Q: How can a nanobody grip a surface that mixes greasy side chains, acidic groups and exposed loop backbone? The target is a GIY-YIG nuclease family protein from Streptomyces.

Target sequence: MNDVAFAIGNFDEETGYRPLHIPDRGHENVVYFILNGNRVKIGTTTHLRNRVRALALAPRNVIACVPGDRRKEDELHARFSELRIGRTEWFAFEDPIADAVNDWHARAIVLRRHANANLFAVPHGA

Starting nanobody, numbered sequentially along the chain: QVQLVESGGGSVQAGGSLRLSCVASGDTSRVLSYGWFRQAPGKEREGVAALRRGGGTTYYADSVKGRFTVSLDNAKNTVYLQMNSLKPEDTALYYCAALLLLRSRLLNPDYYSYWGQGTQVTVSA

The predicted pose of the binder on its target:
Amino acid sequence: MNDVAFAIGNFDEETGYRPLHIPDRGHENVVYFILNGNRVKIGTTTHLRNRVRALALAPRNVIACVPGDRRKEDELHARFSELRIGRTEWFAFEDPIADAVNDWHARAIVLRRHANANLFAVPHGA
Amino acid sequence: QVQLVESGGGSVQAGGSLRLSCVASGDTSRVLSYGWFRQAPGKEREGVAALRRGGGTTYYADSVKGRFTVSLDNAKNTVYLQMNSLKPEDTALYYCAALLLLRSRLLNPDYYSYWGQGTQVTVSA
Repeated sequence: MNDVAFAIGNFDEETGYRPLHIPDRGHENVVYFILNGNRVKIGTTTHLRNRVRALALAPRNVIACVPGDRRKEDELHARFSELRIGRTEWFAFEDPIADAVNDWHARAIVLRRHANANLFAVPHGA
Repeated sequence: QVQLVESGGGSVQAGGSLRLSCVASGDTSRVLSYGWFRQAPGKEREGVAALRRGGGTTYYADSVKGRFTVSLDNAKNTVYLQMNSLKPEDTALYYCAALLLLRSRLLNPDYYSYWGQGTQVTVSA
């Protein structure tokens, strides 16, 4: 399985909870999970900050980002299809999705291999 | 290793109000959610109110909606439960709990890893 989980956690094991830092500019294509209440949107973008703003939400609403484009998005939509709300990109936020996010966070790796990926990192001492 | 200490319980008449406090200490930076739970004698522990850190999203049992409010003061690491319009059926031992994983159903006590000792709330008719 080629799932590489970005370290877009909502906490730092040494210093505690941190809001997700979303870049001010474009980045590699990601599949995002945006939590709003009891629903989560699973979509793809190269401008995550614009997507969050378009939803009138905040960076803290992003609970995960994984690398990928439409193919990865389709894979995840299929994986969680029983939770899908109608024909939308919104899903009921239930434990299958929460478990996947927890698993990705547990395997999270701080990525330093790509400039756009580094834009997701929370600055040290912030 | 999170420690939780509840306070603010007591006896009140129906219609009264109480404010419970829960001071969290230790490795609190890893806590993602806090919850309030209650257990009356001979009954199962049940979720009352919960919140997610960092966003303020709150959840309430149907039996307390509109009457109870959960809140968090991050600077003091203190979780509050404001209980208004209290009823005799609210009588219970109230517990604060901390959750270090992302979960969908924050009122499920089985998800929580750290628990306080509880504070008694007694509501007389």

A: It has to cover the hydrophobic groups while leaving polar ones with partners. Initially, the binder's CDR3 sets Leu102 against target Ile63, Phe93, Ala98 and Val101, while its Arg103, Ser104 and Arg105 meet target Asp99, Asp95 and Glu94, respectively. All structures and outcomes here are model predictions, so experiments might show something different.

Q: Is the predicted effect of Ser29→Leu/Gly54→Ile on affinity positive, negative or null?

A: Positive, making this the best design so far. In CDR1, position 29 loses its backbone hydrogen bond to target Tyr17. In CDR2, Gly54 only grazed target Arg60, whereas Ile54 rests against target Leu35 and Asn61. That added packing plausibly outweighs the losses, although the replacements are not separated.

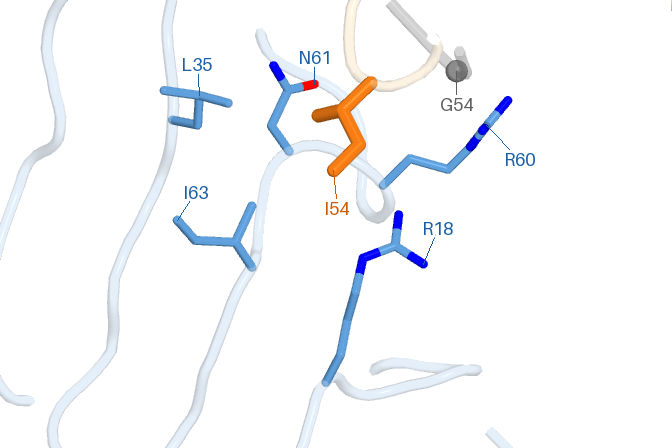
Gly54→Ile near target Leu35, Arg60 and Asn61, with the old binder overlaid on the new pose, the old residue gray, the new orange and target residues blue. Here and below, any dashes link polar atoms that lie close in one sampled model; a bond that most other predictions lack is treated as absent in the text.

Q: Does Thr57→Ser raise, lower or preserve predicted binding?

A: It roughly preserves it and is not kept. Either CDR2 residue just brushes target Gly37, so threonine's methyl group seems to add little.

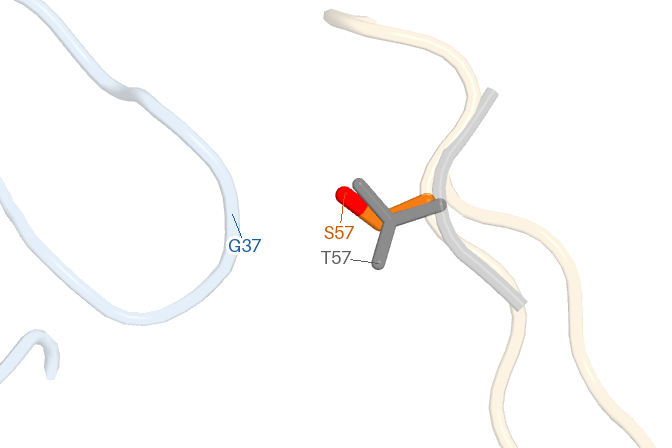
Thr57→Ser beside target Gly37.

Q: Should I prioritize Arg103→Tyr when choosing binders to make?

A: No, predicted binding falls sharply. The salt bridge to target Asp99 disappears, and the neutral tyrosine only skims the surrounding surface. Binder Arg105 gains a bridge to target Asp95, but that apparently cannot compensate.

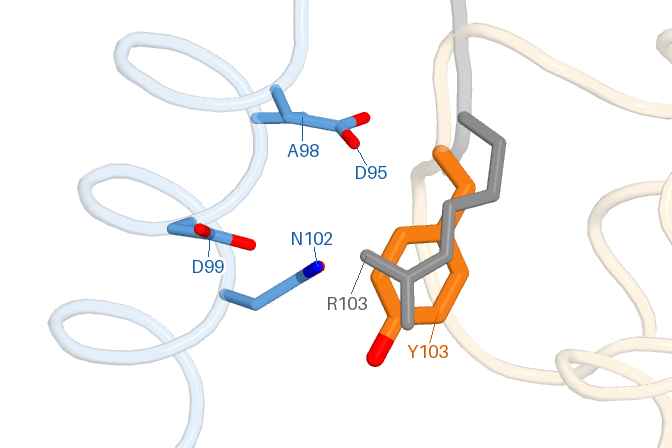
Arg103→Tyr near target Asp95, Ala98, Asp99 and Asn102.

Q: How does Arg53→Lys/Arg105→Gly bind compared with the best design so far?

A: About equally in the model, so both arginines stay. CDR2's Arg53 sat near the like charge of target Arg60, and Arg105 bridged to target Glu94; neither new residue holds a contact. Relieved repulsion may offset the lost bridge, or both may matter little.

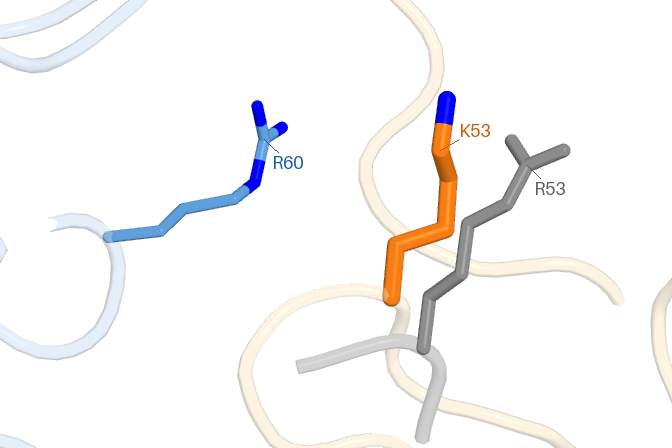
Arg53→Lys near target Arg60.

Q: Which way does predicted affinity move with Gly55→Ile?

A: Upward, and Ile55 is carried forward. The CDR2 glycine had no lasting contact, while isoleucine lies against target Leu35 and its backbone hydrogen-bonds to target Arg60. Its neighbor Ile54 leaves Leu35 and now sits against target Ile8, Tyr17, Arg18 and Pro19, and binder Tyr59 gains a hydrogen bond to the backbone of target Gly37. Covering more hydrophobic surface probably helps.

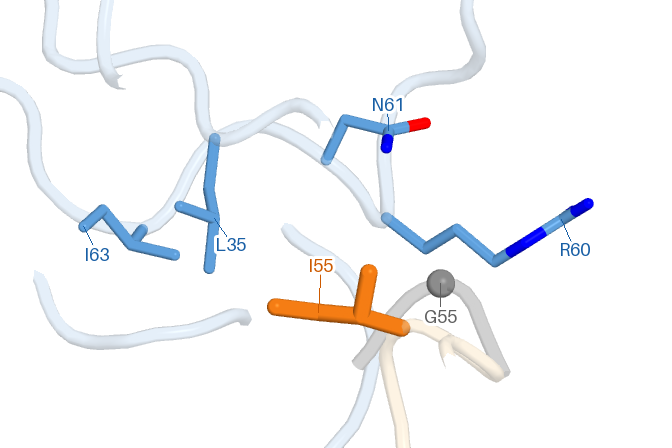
Gly55→Ile near target Leu35, Arg60, Asn61 and Ile63, with the old binder overlaid on the new pose.

Q: What is the expected effect of Ile54→Leu/Ser104→Met on affinity?

A: Negative, so the pair is dropped. Leu54 retains only target Tyr17 and Arg18 from isoleucine's four partners. Met104 touches target Asn38 and Phe93 but gives up serine's hydrogen bonds to target Asp95. Either change could be responsible.

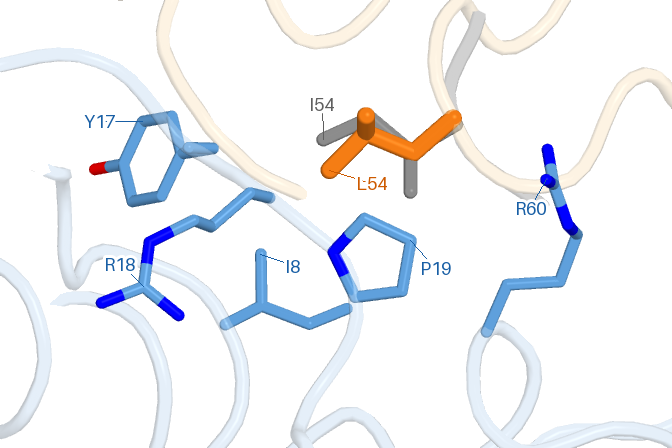
Ile54→Leu near target Ile8, Tyr17, Arg18 and Pro19.

Q: Does Ile55→His/Leu102→Asn raise, lower or preserve modelled binding?

A: It lowers it greatly and is set aside. The binder shifts: His55 leaves target Leu35 and Arg60 to hydrogen-bond with target Glu14, while Asn102 abandons target Ala98 and Val101 and bonds to the backbone of target Thr15. New polar contacts seem a poor exchange for two hydrophobic anchors, though each one's share is unknown.

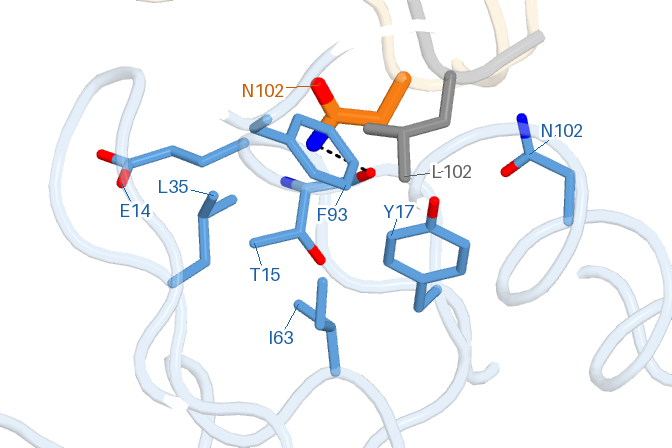
Leu102→Asn with target Thr15, Tyr17, Phe93 and Asn102.

Q: Should I prioritize Arg30→Lys/Ile54→Asp?

A: No, expected binding is far weaker. The pose moves, and CDR1's position 30 trades target Phe11 for Gly16. Asp54 keeps only target Tyr17 from isoleucine's partners. A carboxylate is costly to bury against nonpolar surface, which makes it the likelier cause.

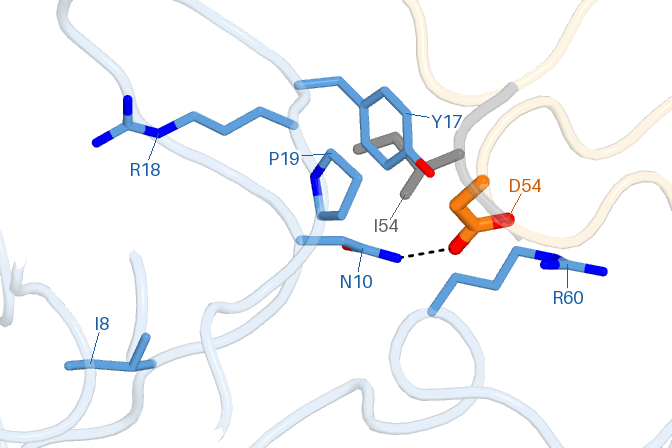
Ile54→Asp near target Ile8, Tyr17, Arg18 and Pro19.

Q: How does Leu29→Asn/Arg30→Lys compare with the best design so far?

A: It is predicted to bind about as well and is not adopted. In the current pose, Leu29 touches target Thr15 and has regained the backbone bond to target Tyr17. Asn29 keeps both and adds target Gly16. Lys30 lies on target Phe11 as arginine did, which suggests lysine was not the previous candidate's main problem.

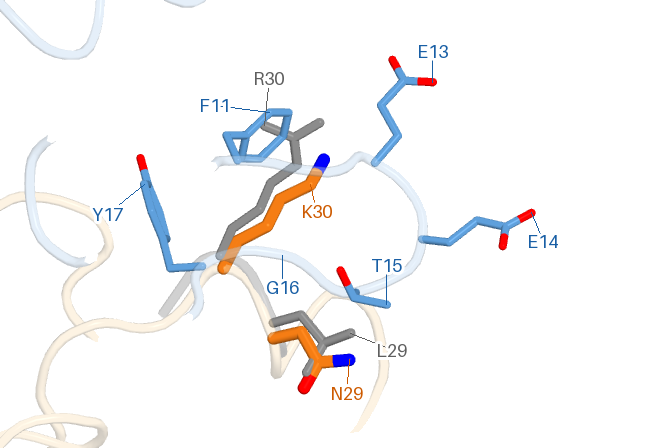
Leu29→Asn/Arg30→Lys near target Phe11, Thr15, Gly16 and Tyr17.

Q: Where does computed affinity go with Leu29→Ser/Thr57→Ser?

A: It stays about level, and the best design so far stands. Ser29 loses target Thr15 but keeps the backbone bond to target Tyr17, while Ser57 loses a faint touch on target Gly37. A main-chain bond needs no particular side chain, which may explain the tolerance at position 29.

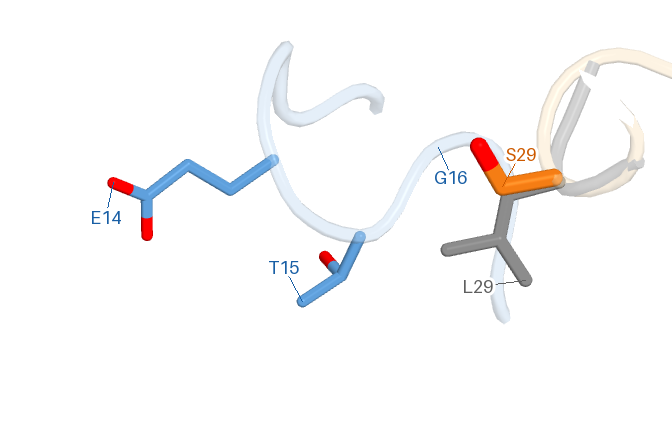
Leu29→Ser near target Glu14, Thr15 and Gly16.

Q: Is the predicted effect of Ile54→Asp alone positive, negative or null?

A: Strongly negative, so Ile54 stays. Isoleucine covered target Ile8, Tyr17, Arg18 and Pro19; with aspartate, no reliable pose emerges, so its contacts cannot be described. This replacement suffices for a large loss without Lys30, consistent with a patch that prefers hydrocarbon.

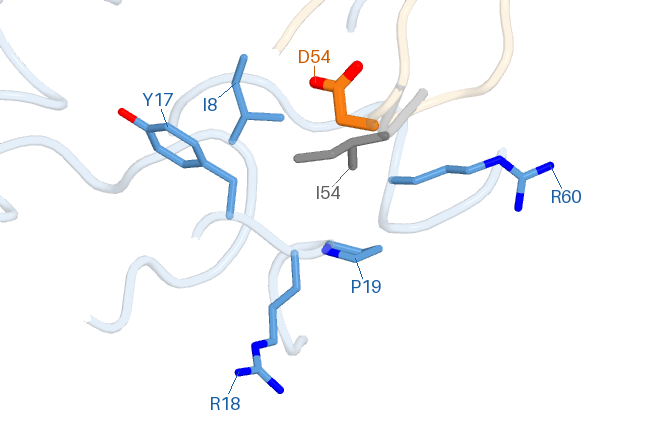
Ile54→Asp overlaid on the earlier design's pose, near target Ile8, Tyr17, Arg18 and Pro19.

Q: Does Ile54→Leu/Ser104→Ala raise, lower or preserve expected binding?

A: It roughly preserves it and is not carried forward. Leu54 reaches target Ile8, Arg18 and Pro19, though not Tyr17. Ala104 loses serine's side-chain hydrogen bond to target Asp95 but keeps the backbone one, along with packing on target Phe93 and Glu94. This points to methionine's bulk as the trouble in the earlier Leu54 candidate.

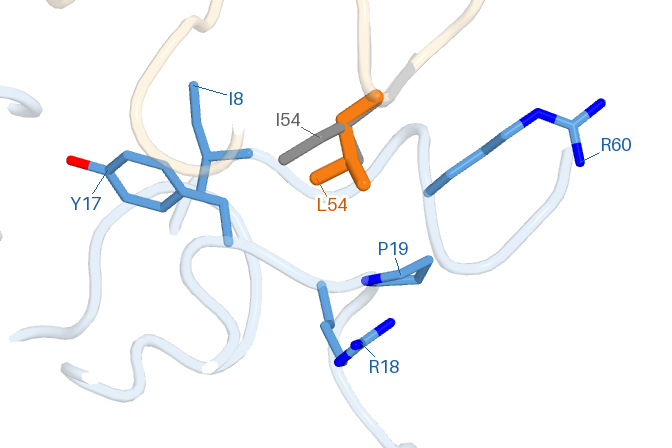
Ile54→Leu beside target Ile8, Arg18 and Pro19.

Q: Should I prioritize Leu29→Phe/Leu32→Asn?

A: Yes, predicted binding rises, and this becomes the best design so far. Phe29 keeps leucine's contacts and adds target Gly16. Asn32, also in CDR1, stays against target Tyr17 but lets go of target Ile8. Elsewhere, binder Leu100 gains a backbone hydrogen bond to Tyr17, and Ile54 and Ile55 reach target Arg60 and Asn61, respectively. The gain may reflect better overall seating, and neither replacement can be credited alone.

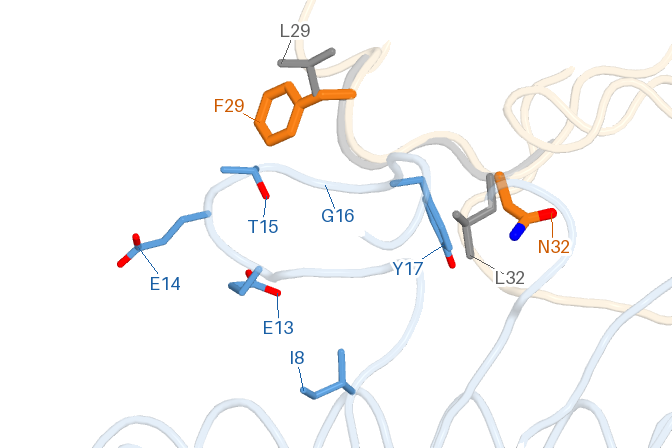
Leu29→Phe/Leu32→Asn near target Ile8, Thr15, Gly16 and Tyr17.

Q: How does Asn32→Asp bind compared with the best design so far?

A: More weakly in the model, so Asn32 remains. Aspartate loses the contact with target Tyr17, and binder Arg30 and Arg53 lose hydrogen bonds to the backbone of target Glu13 and Tyr17, respectively. Since the size hardly changes, negative charge beside a loop carrying Glu13 and Glu14 is a plausible cause.

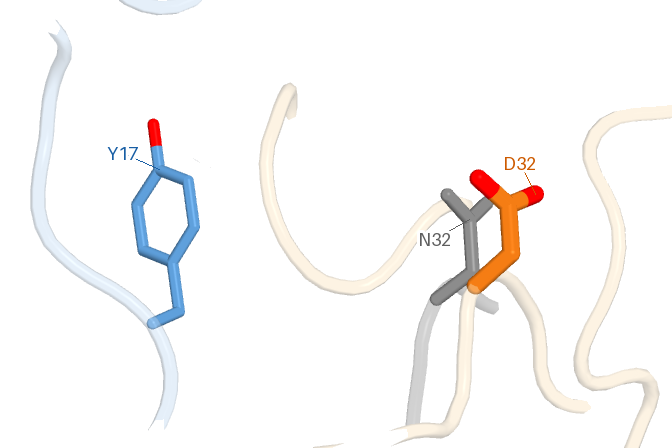
Asn32→Asp beside target Tyr17.

Q: Which direction does predicted affinity take with Tyr59→Phe/Leu102→Asp?

A: Steeply downward, and the pair is discarded. No dependable pose is found. Phe59 lacks the CDR2 hydroxyl that bonded to target Gly37, and Asp102 puts a charge where leucine met target Phe93, Ala98 and Val101. The latter looks more damaging chemically, but the two are not separated.

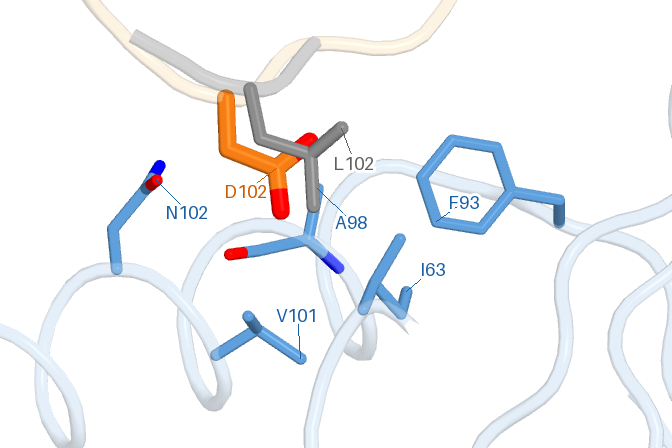
Leu102→Asp overlaid on the earlier design's pose, near target Phe93, Ala98, Val101 and Asn102.

Q: Which design is best overall?

A: The one carrying Ser29→Phe/Leu32→Asn/Gly54→Ile/Gly55→Ile. It is predicted to bind far better than the start, with a confidently modelled interface.

Its sequence is: QVQLVESGGGSVQAGGSLRLSCVASGDTFRVNSYGWFRQAPGKEREGVAALRRIIGTTYYADSVKGRFTVSLDNAKNTVYLQMNSLKPEDTALYYCAALLLLRSRLLNPDYYSYWGQGTQVTVSA

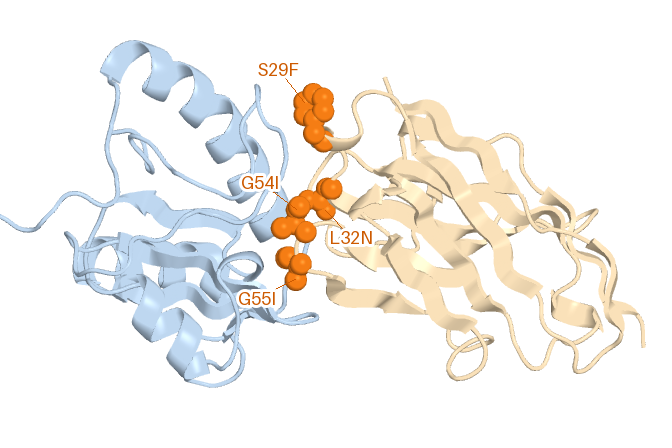
The final complex, with the target pale blue, the binder pale orange and side chains that differ from the start as orange spheres.

Q: What does this target want from a binder?

A: The predictions favor hydrophobic side chains at three binder positions: isoleucine, or perhaps leucine, at 54 against target Tyr17, Arg18 and Pro19; isoleucine at 55 against target Leu35; and leucine at 102 against target Phe93, Ala98 and Val101. Along the acidic stretch, they favor Arg103 paired with target Asp99 and a small residue at 104 whose backbone can bond to target Asp95. In CDR1, they favor Phe29 together with neutral Asn32 along the target's Tyr17 loop, although position 29 accepts several side chains and 57, in CDR2, takes threonine or serine.

They argue against aspartate at 32 or 54 and tyrosine at 103. With less certainty, because these appear only in pairs, they also disfavor methionine at 104, histidine at 55, and polar or charged residues at 102.